# A minibinder against a DUF5329 protein from Variovorax

The target is a DUF5329 domain-containing protein from Variovorax, and the sequence used may cover only one domain of it.

Target sequence: MNLIRFLQRLLATTAVALCVAGLAYATPSPSEQKVIETLIERVADHKSMKFMRNGEEHDAAEAARHLRAKYDHFKDKIVTAEDFIRLCGTRSEVTKVPYKVRTANKGTRNSADFLHEELRQVRRQAKV

The binder starts as a 64-residue design built on two helices: SPELEETERDLEILAKMIKSAKKFGVEYENAGLYQDLAFQATFIQMEAIIKEYKRLERLRKRLQ

Modelled complex:
């Protein structure tokens, strides 16, 4: 297939894809929604952490807003907080580069690892 | 060969399109604009162009 025909087909398929909306198949339970909301709040509360996304550094408030925007985007595919971390807190959709977090005392690590650690704490607190 | 030269030209064009799409996509994604129609169109197109780029890379190897 030559390049011009490829580009013509791409434009047509893009228009079709934008016109079809998938049905929502998944949603978190009320208790799991609370866990996810608590994770986002905990991110916002880590005010000294820096959140690294696509070569840009963001503060905690920006990171929490971004996680919420991404949560709203993926909401029909998320059942568990683990789904939320995988789909929203792990990597860029555009570049596929993993998100990073940085603190003075622990250095740089994957955002997913940080979020799983926070999730374990949230789940322990919910059991008490 | 004429086919190899056309393939290399197409690869160059697609590489420029990917670079532009990534720059646009990163700006919108970093701003959290996932529901913006221009972002969604760019993302769909970028994924398809990357796939076609990889297909042509394999073709170039066979033509060499």
């Amino acid at each position: 297939m030559n390049l011009i025909r490829f580009l013509q087909r791409l434009l047509a398929t893009t228009a079709v894809a934008l016109c079809v909306a998938g049905l929502a198949y998944a949603t978190p339970s009320p208790s799991e929604q609370k866990v996810i909301e608590t994770l986002i709040e905990r991110v916002a509360d880590h005010k000294s952490m820096k959140f690294m996304r696509n070569g840009e550094e963001h503060d905690a408030a920006e990171a929490a807003r971004h996680l919420r925007a991404k949560y709203d985007h993926f909401k029909d595919k998320i059942v568990t907080a683990e789904d939320f971390i995988r789909l929203c807190g792990t990597r860029s959709e555009v570049t596929k580069v993993p998100y990073k977090v940085r603190t003075a005392n622990k250095g740089t690590r994957n955002s997913a690892d940080f979020l799983h650690e926070e999730l374990r704490q949230v789940r322990r607190q919910a059991k008490v | 060969s004429p086919e190899l030269e056309e393939t290399e030209r197409d690869l160059e064009i697609l590489a420029k399109m990917i670079k532009s799409a990534k720059k646009f996509g990163v700006e919108y994604e970093n701003a959290g604009l996932y529901q913006d129609l221009a972002f969604q169109a760019t993302f769909i197109q970028m994924e398809a162009i990357i796939k076609e780029y990889k297909r042509l890379e394999r073709l170039r190897k066979r033509l060499q």

The site on the target includes a largely hydrophobic N-terminal helix, a helix bearing His66 and His73, a polar patch around Arg53, and a loop from Ser92 to Lys96. All structures and binding changes here are computed by a model rather than measured. Each mutant is made from the running best, initially the starting design, and compared with it.

## 1. Positions 30, 39 and 62

The binder takes three swaps: asparagine 30 to aspartate, phenylalanine 39 to tyrosine and arginine 62 to lysine. Asn30 hydrogen-bonds to the target's Arg53, Asn54 and Glu56, Phe39 rests against target Val94, and Arg62 has no steady contact.

The triple variant is predicted to bind the target better and becomes the running best. Asp30 only grazes target Arg53, Tyr39 brushes target Glu93 and Val94, and Lys62 stays free. Binder Glu29 gains a hydrogen bond to the target's Val94 backbone but loses others. The contacts do not single out a cause.

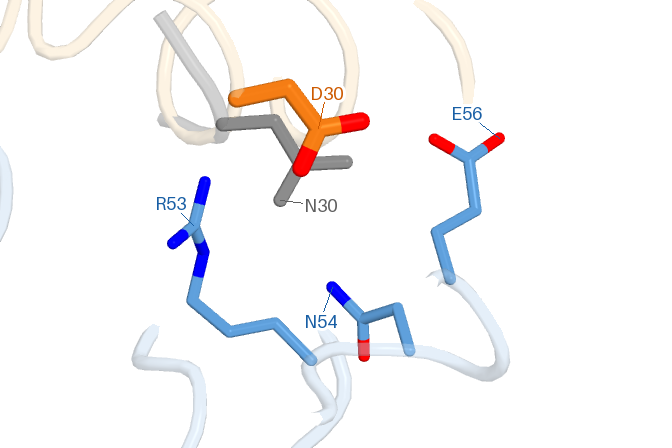
Asparagine 30 to aspartate beside target Arg53, Asn54 and Glu56, with the old side chain gray, the new one orange and target residues blue. Each close-up shows one of several predicted models, with close polar atoms joined by dashes; a bond that most other predictions lack is treated as absent in the text.

## 2. Positions 10, 30 and 37

The swaps are aspartate 10 to asparagine, aspartate 30 back to asparagine and leucine 37 to alanine. Asp10 lies against target Leu3, while Asp30 and Leu37 skim target Arg53 and Leu18, respectively.

Together they give a predicted affinity that is conserved, and the running best stands. Asn10 keeps its contact, Asn30 hydrogen-bonds to target Glu56, and Ala37 has no steady partner. Small gains and losses may cancel.

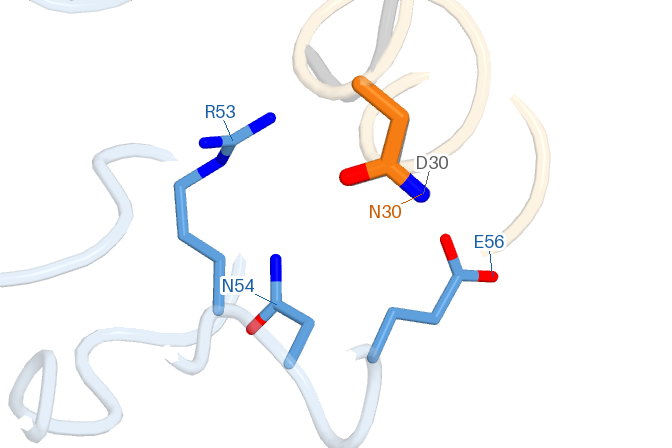
Aspartate 30 to asparagine, with target Arg53, Asn54 and Glu56.

## 3. Position 25

The swap is glycine 25 to leucine, in the binder's first helix. The glycine scarcely reaches target Val94.

Put simply, leucine makes the binder stick more tightly in the model, and it is carried forward. Leu25 nestles against the valine, while binder Asp30 now forms a salt bridge with target Arg53 and a hydrogen bond to target His58. Leucine probably helps by covering a hydrophobic side chain, and it also favors a helix more than glycine does.

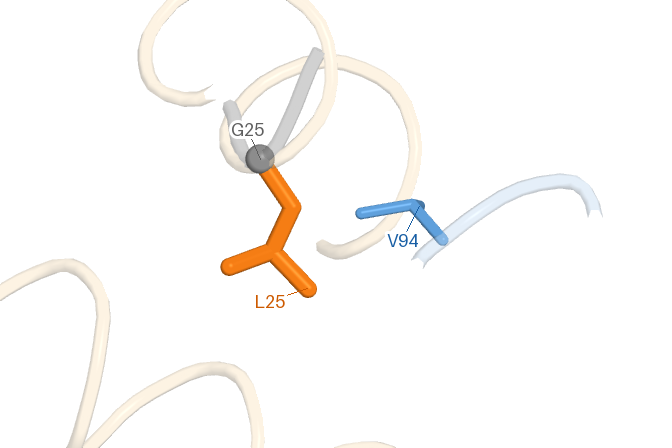
Glycine 25 to leucine, with target Val94.

## 4. Position 39

This mutant changes tyrosine 39 to arginine. The tyrosine, in the second helix, lightly touches target Glu93 and Val94.

The arginine variant is predicted to bind far worse and is dropped. Arg39 forms a salt bridge with target Glu93, but binder Asp30 loses its bond to target His58. An exposed ion pair competes with water and may be poor compensation for an aromatic ring.

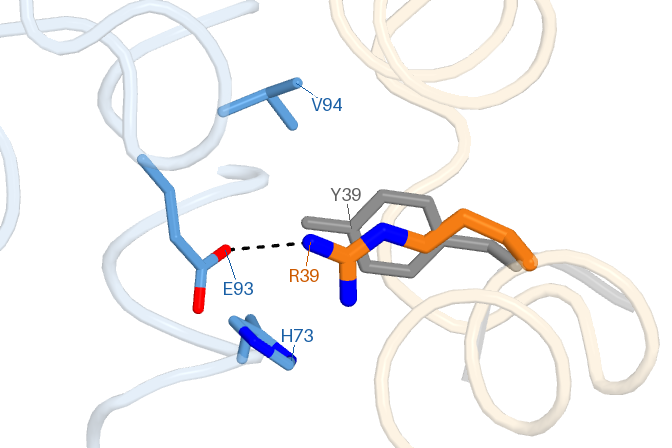
Tyrosine 39 to arginine, with target His73, Glu93 and Val94.

## 5. Position 48

The swap is alanine 48 to glutamine. The alanine makes glancing contact with target Phe6 and Leu10.

Introduced into the binder, glutamine leaves the computed affinity about the same, so alanine stays. Gln48 leans on target Leu10, but its polar amide probably gains little from that nonpolar neighbor.

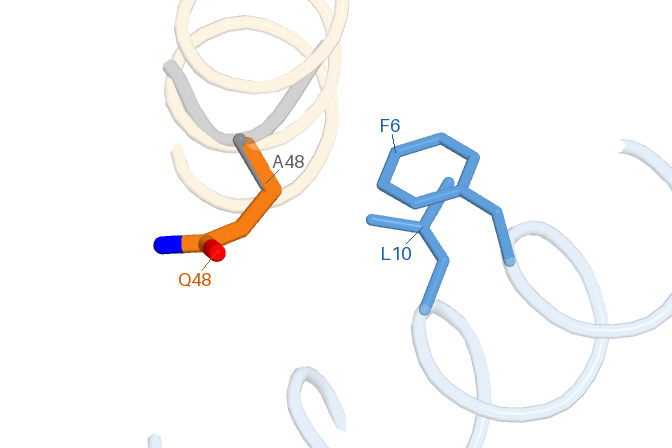
Alanine 48 to glutamine, with target Phe6 and Leu10.

## 6. Position 29

Here the swap is glutamate 29 to glutamine. The glutamate hydrogen-bonds to target Ser92 and to the backbone of target Glu93 and Val94.

The binder is predicted to stick much less tightly, and the swap is discarded. Gln29 bonds to target Asn54 and Ser92 but gives up the loop backbone, and neighboring binder Asp30 loses hydrogen bonds too. A carboxylate accepts hydrogen bonds at both oxygens, which likely suits the loop's backbone NH groups better than an amide does.

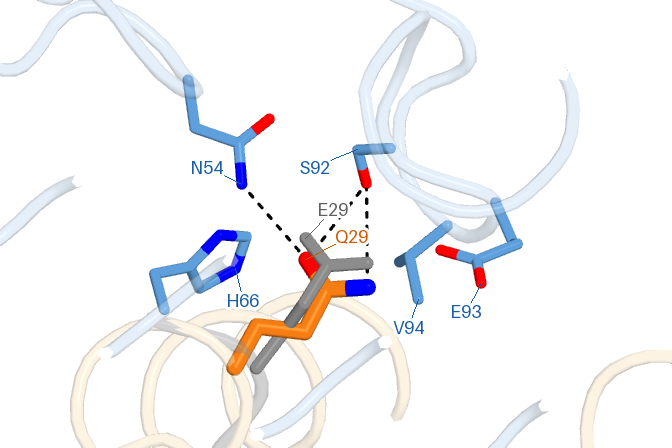
Glutamate 29 to glutamine, with target Asn54, His66, Ser92, Glu93 and Val94.

## 7. Position 46

This mutant changes methionine 46 to tyrosine. In the running best, the methionine only brushes target Val94.

The tyrosine variant is predicted to bind better and becomes the running best. Tyr46 settles against the valine with no other change in contacts, so its broad, rigid ring plausibly covers that side chain more fully.

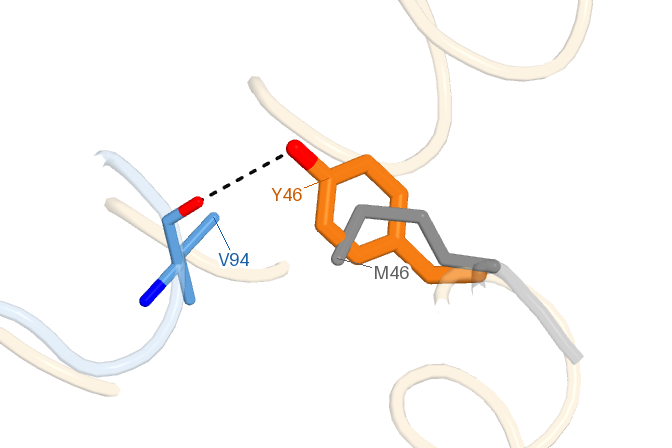
Methionine 46 to tyrosine, with target Val94.

## 8. Position 48

Alanine 48 to glutamine is now tested alongside Tyr46. The alanine still sits at the fringe of target Phe6 and Leu10.

The predicted affinity is again conserved, and the swap is not kept. Gln48 meets target Leu10 as before, suggesting that this extra contact is worth little in either background.

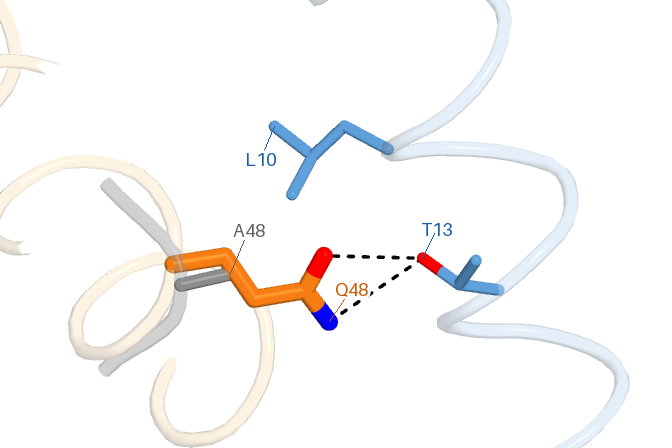
Alanine 48 to glutamine, with target Leu10 and Thr13.

## 9. Positions 34, 35 and 46

The swaps are tyrosine 34 to histidine, glutamine 35 to leucine and tyrosine 46 to isoleucine. Tyr34, in the binder's loop, hydrogen-bonds to target His66 and lies against that residue, Ala69, Lys70 and His73. Gln35 skims target Asp72 and His73, and Tyr46 covers target Val94.

In the model, this binder sticks far less tightly, and it is set aside. It cannot be placed reliably on the target, so its contacts are unknown. Losing both tyrosines is a plausible cause, but no one swap can be blamed.

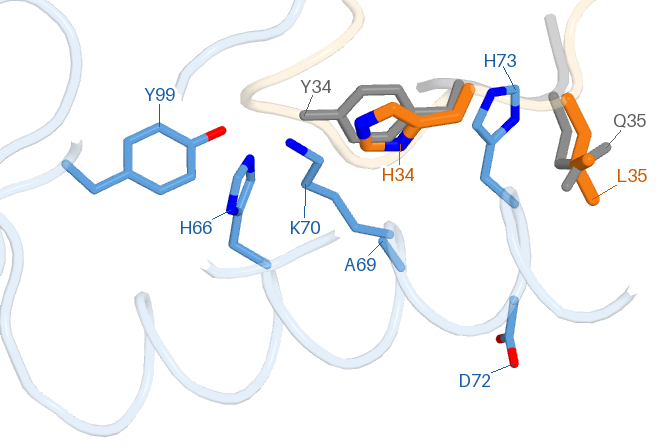
Tyrosine 34 to histidine and glutamine 35 to leucine, with target His66, Ala69, Lys70, Asp72, His73 and Tyr99.

## 10. Position 45

The swap is glutamine 45 to isoleucine. The glutamine lies across target Leu10 and Thr14.

The isoleucine variant is expected to bind about as well, leaving the running best unchanged. Ile45 keeps only the Leu10 contact, and binder Ile49 loses its own contact with that leucine. The added hydrophobicity seems to rearrange the packing without improving it.

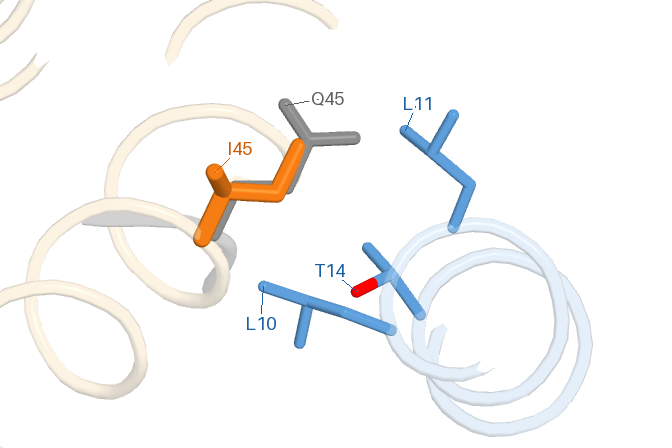
Glutamine 45 to isoleucine, with target Leu10, Leu11 and Thr14.

## 11. Positions 7, 22 and 44

This mutant combines threonine 7 to leucine, lysine 22 to arginine and isoleucine 44 to proline. Thr7 has no steady contact, Lys22 touches target Thr95, and Ile44 sits against target Thr14 and Leu18.

These swaps give a predicted affinity that is improved, and all are carried forward. Leu7 remains free, Arg22 grazes target Val94, and Pro44 grazes target Leu10. Binder Glu29 also closes against target Val94. The swapped residues lose contact overall and proline usually strains a helix, so the gain is unexplained.

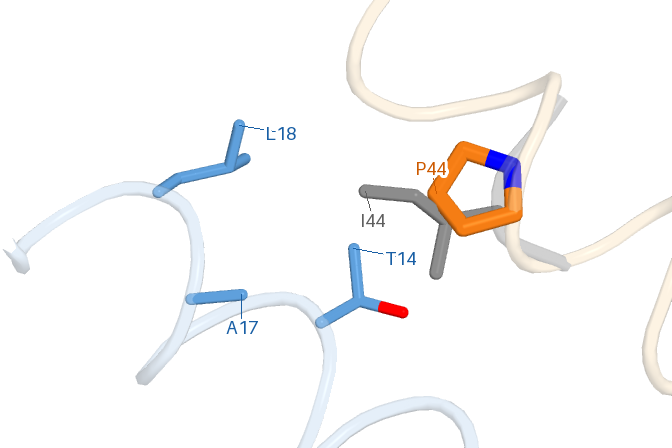
Isoleucine 44 to proline, with target Thr14, Ala17 and Leu18.

## 12. Positions 34, 45 and 47

The swaps are tyrosine 34 to tryptophan, glutamine 45 to tyrosine and glutamate 47 to asparagine. Tyr34 bonds to target His66, Gln45 meets target Leu10 and Thr14, and Glu47 forms a salt bridge with target Lys96.

The binder is predicted to stick much less tightly, and none of the swaps is kept. Trp34 occupies the same patch without the hydrogen bond, while Tyr45 and Asn47 have no steady contacts. Binder Tyr46 also loses a hydrogen bond that it makes to the target's Val94 backbone in the running best. Any of these losses could contribute.

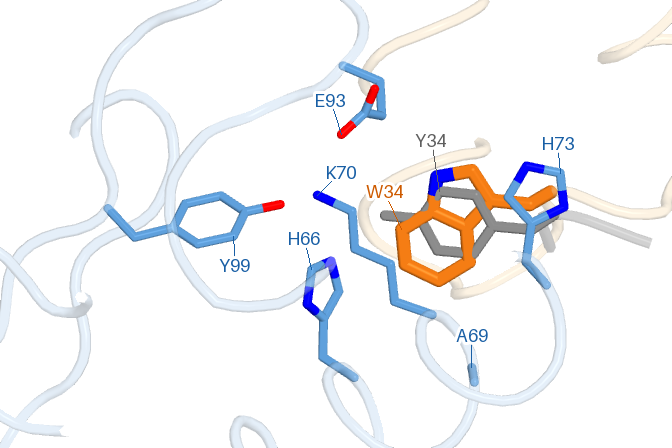
Tyrosine 34 to tryptophan, with target His66, Ala69, Lys70, His73, Glu93 and Tyr99.

## 13. Position 29

The swap is glutamate 29 to isoleucine. The glutamate's side chain engages the target loop from Ser92 to Val94, and its backbone bonds to target His66.

The isoleucine variant is predicted to bind far worse and is dropped. The model finds no dependable binding arrangement. Isoleucine has no side-chain acceptor, so this result, like that for glutamine, suggests that the loop needs the carboxylate.

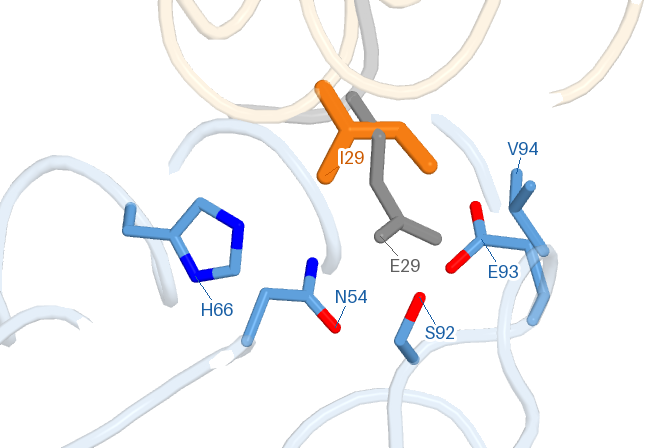
Glutamate 29 to isoleucine, with target Asn54, His66, Ser92, Glu93 and Val94.

## 14. Position 25

This mutant changes leucine 25 to phenylalanine. The leucine rests against target Val94.

Phenylalanine gives a computed affinity that is severely compromised, so leucine stays. Phe25 still touches the valine, but binder Tyr46 loses its bond to the valine's backbone. Glycine appears too small here, while the ring may be bulky enough to disturb the fit.

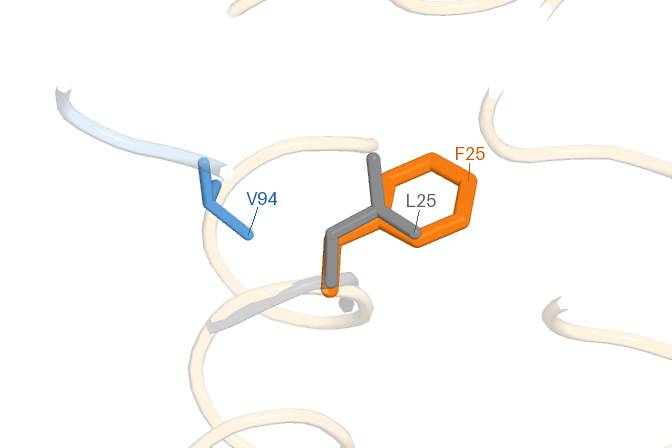
Leucine 25 to phenylalanine, with target Val94.

## 15. Positions 30, 46 and 49

The swaps are aspartate 30 to tryptophan, tyrosine 46 to glutamine and isoleucine 49 to leucine. Asp30 pairs with target Arg53 and His58, despite the like charge of target Glu56 nearby. Tyr46 holds target Val94, and Ile49 touches target Leu10.

This binder sticks far less tightly in the model and is discarded. Its position on the target is too uncertain to read contacts from. Removing an ion pair and an aromatic contact together may be responsible, though the effects cannot be separated.

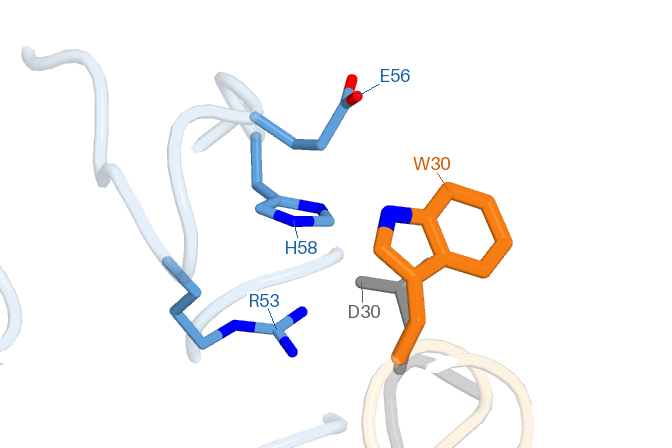
Aspartate 30 to tryptophan, with target Arg53, Glu56 and His58.

## 16. Position 34

The swap is tyrosine 34 to leucine. The tyrosine spans target His66, Ala69, Lys70 and His73, hydrogen-bonding to His66.

The leucine variant is predicted to bind worse and is not kept. Leu34 loses His66 but retains the other partners, and its backbone bonds to target His73. Binder Glu29 trades its bond to the target's Val94 backbone for a salt bridge with target Lys70. Tyrosine's reach and hydroxyl probably help keep this region aligned.

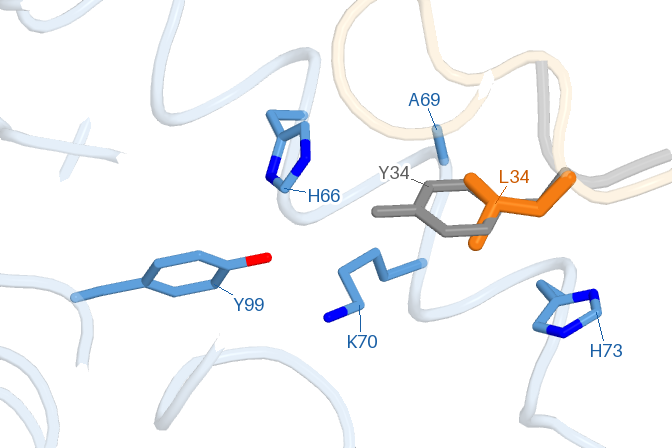
Tyrosine 34 to leucine, with target His66, Ala69, Lys70, His73 and Tyr99.

## 17. Positions 20, 34 and 46

The swaps are serine 20 to alanine, tyrosine 34 to methionine and tyrosine 46 to phenylalanine. Ser20 has no steady contact, while Tyr34 and Tyr46 hydrogen-bond to target His66 and the target's Val94 backbone, respectively.

The predicted affinity is sharply reduced, and the running best stands. Ala20 stays free, Met34 sits much as leucine does, and Phe46 touches the valine without a hydrogen bond. Binder Glu29 again shifts toward target Lys70. The loss of both hydroxyls is a likely cause, though neither is tested alone here.

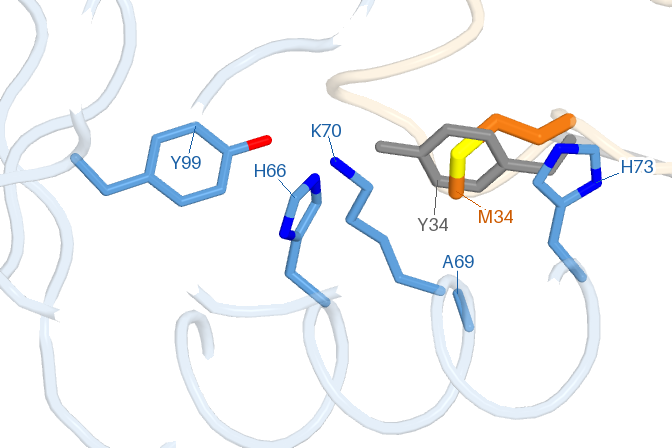
Tyrosine 34 to methionine, with target His66, Ala69, Lys70, His73 and Tyr99.

## The final design

The overall best is mutant 11, predicted to bind far better than the start, with a confidently modelled interface. It differs from the start in carrying Leu7, Arg22, Leu25, Asp30, Tyr39, Pro44, Tyr46 and Lys62.

Final sequence: SPELEELERDLEILAKMIKSARKFLVEYEDAGLYQDLAYQATFPQYEAIIKEYKRLERLRKKLQ

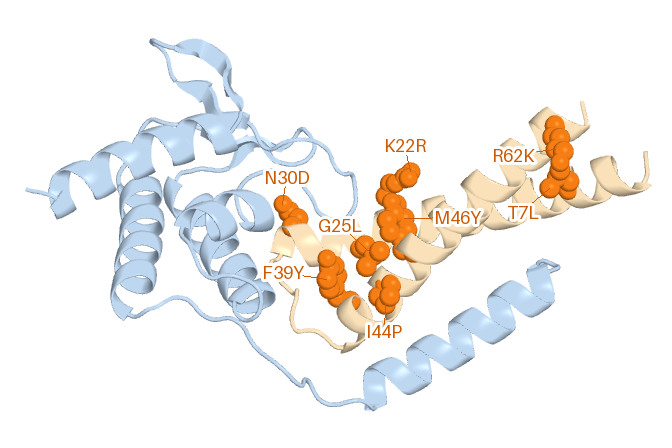
The final complex, with the target pale blue, the binder pale orange and the side chains that differ from the start as orange spheres.

## What this target wants from a binder

The predictions favor a close fit around the target's Val94 loop. This takes a glutamate at binder position 29 to bond with the loop backbone, a medium-sized aliphatic leucine at 25, and a tyrosine at 46 to cover the valine. They also favor tyrosine at binder position 34, reaching target His66. Binder Asp30 and Glu47 complement target Arg53 and Lys96, although neither is tested alone.

The target's N-terminal helix meets binder residues 10, 13, 14, 17, 45, 48, 49 and 52, and neither isoleucine at 45 nor glutamine at 48 brings a predicted gain. The model argues against glutamine or isoleucine at binder position 29, phenylalanine at 25, leucine at 34 and arginine at 39, even where the swap creates a new salt bridge.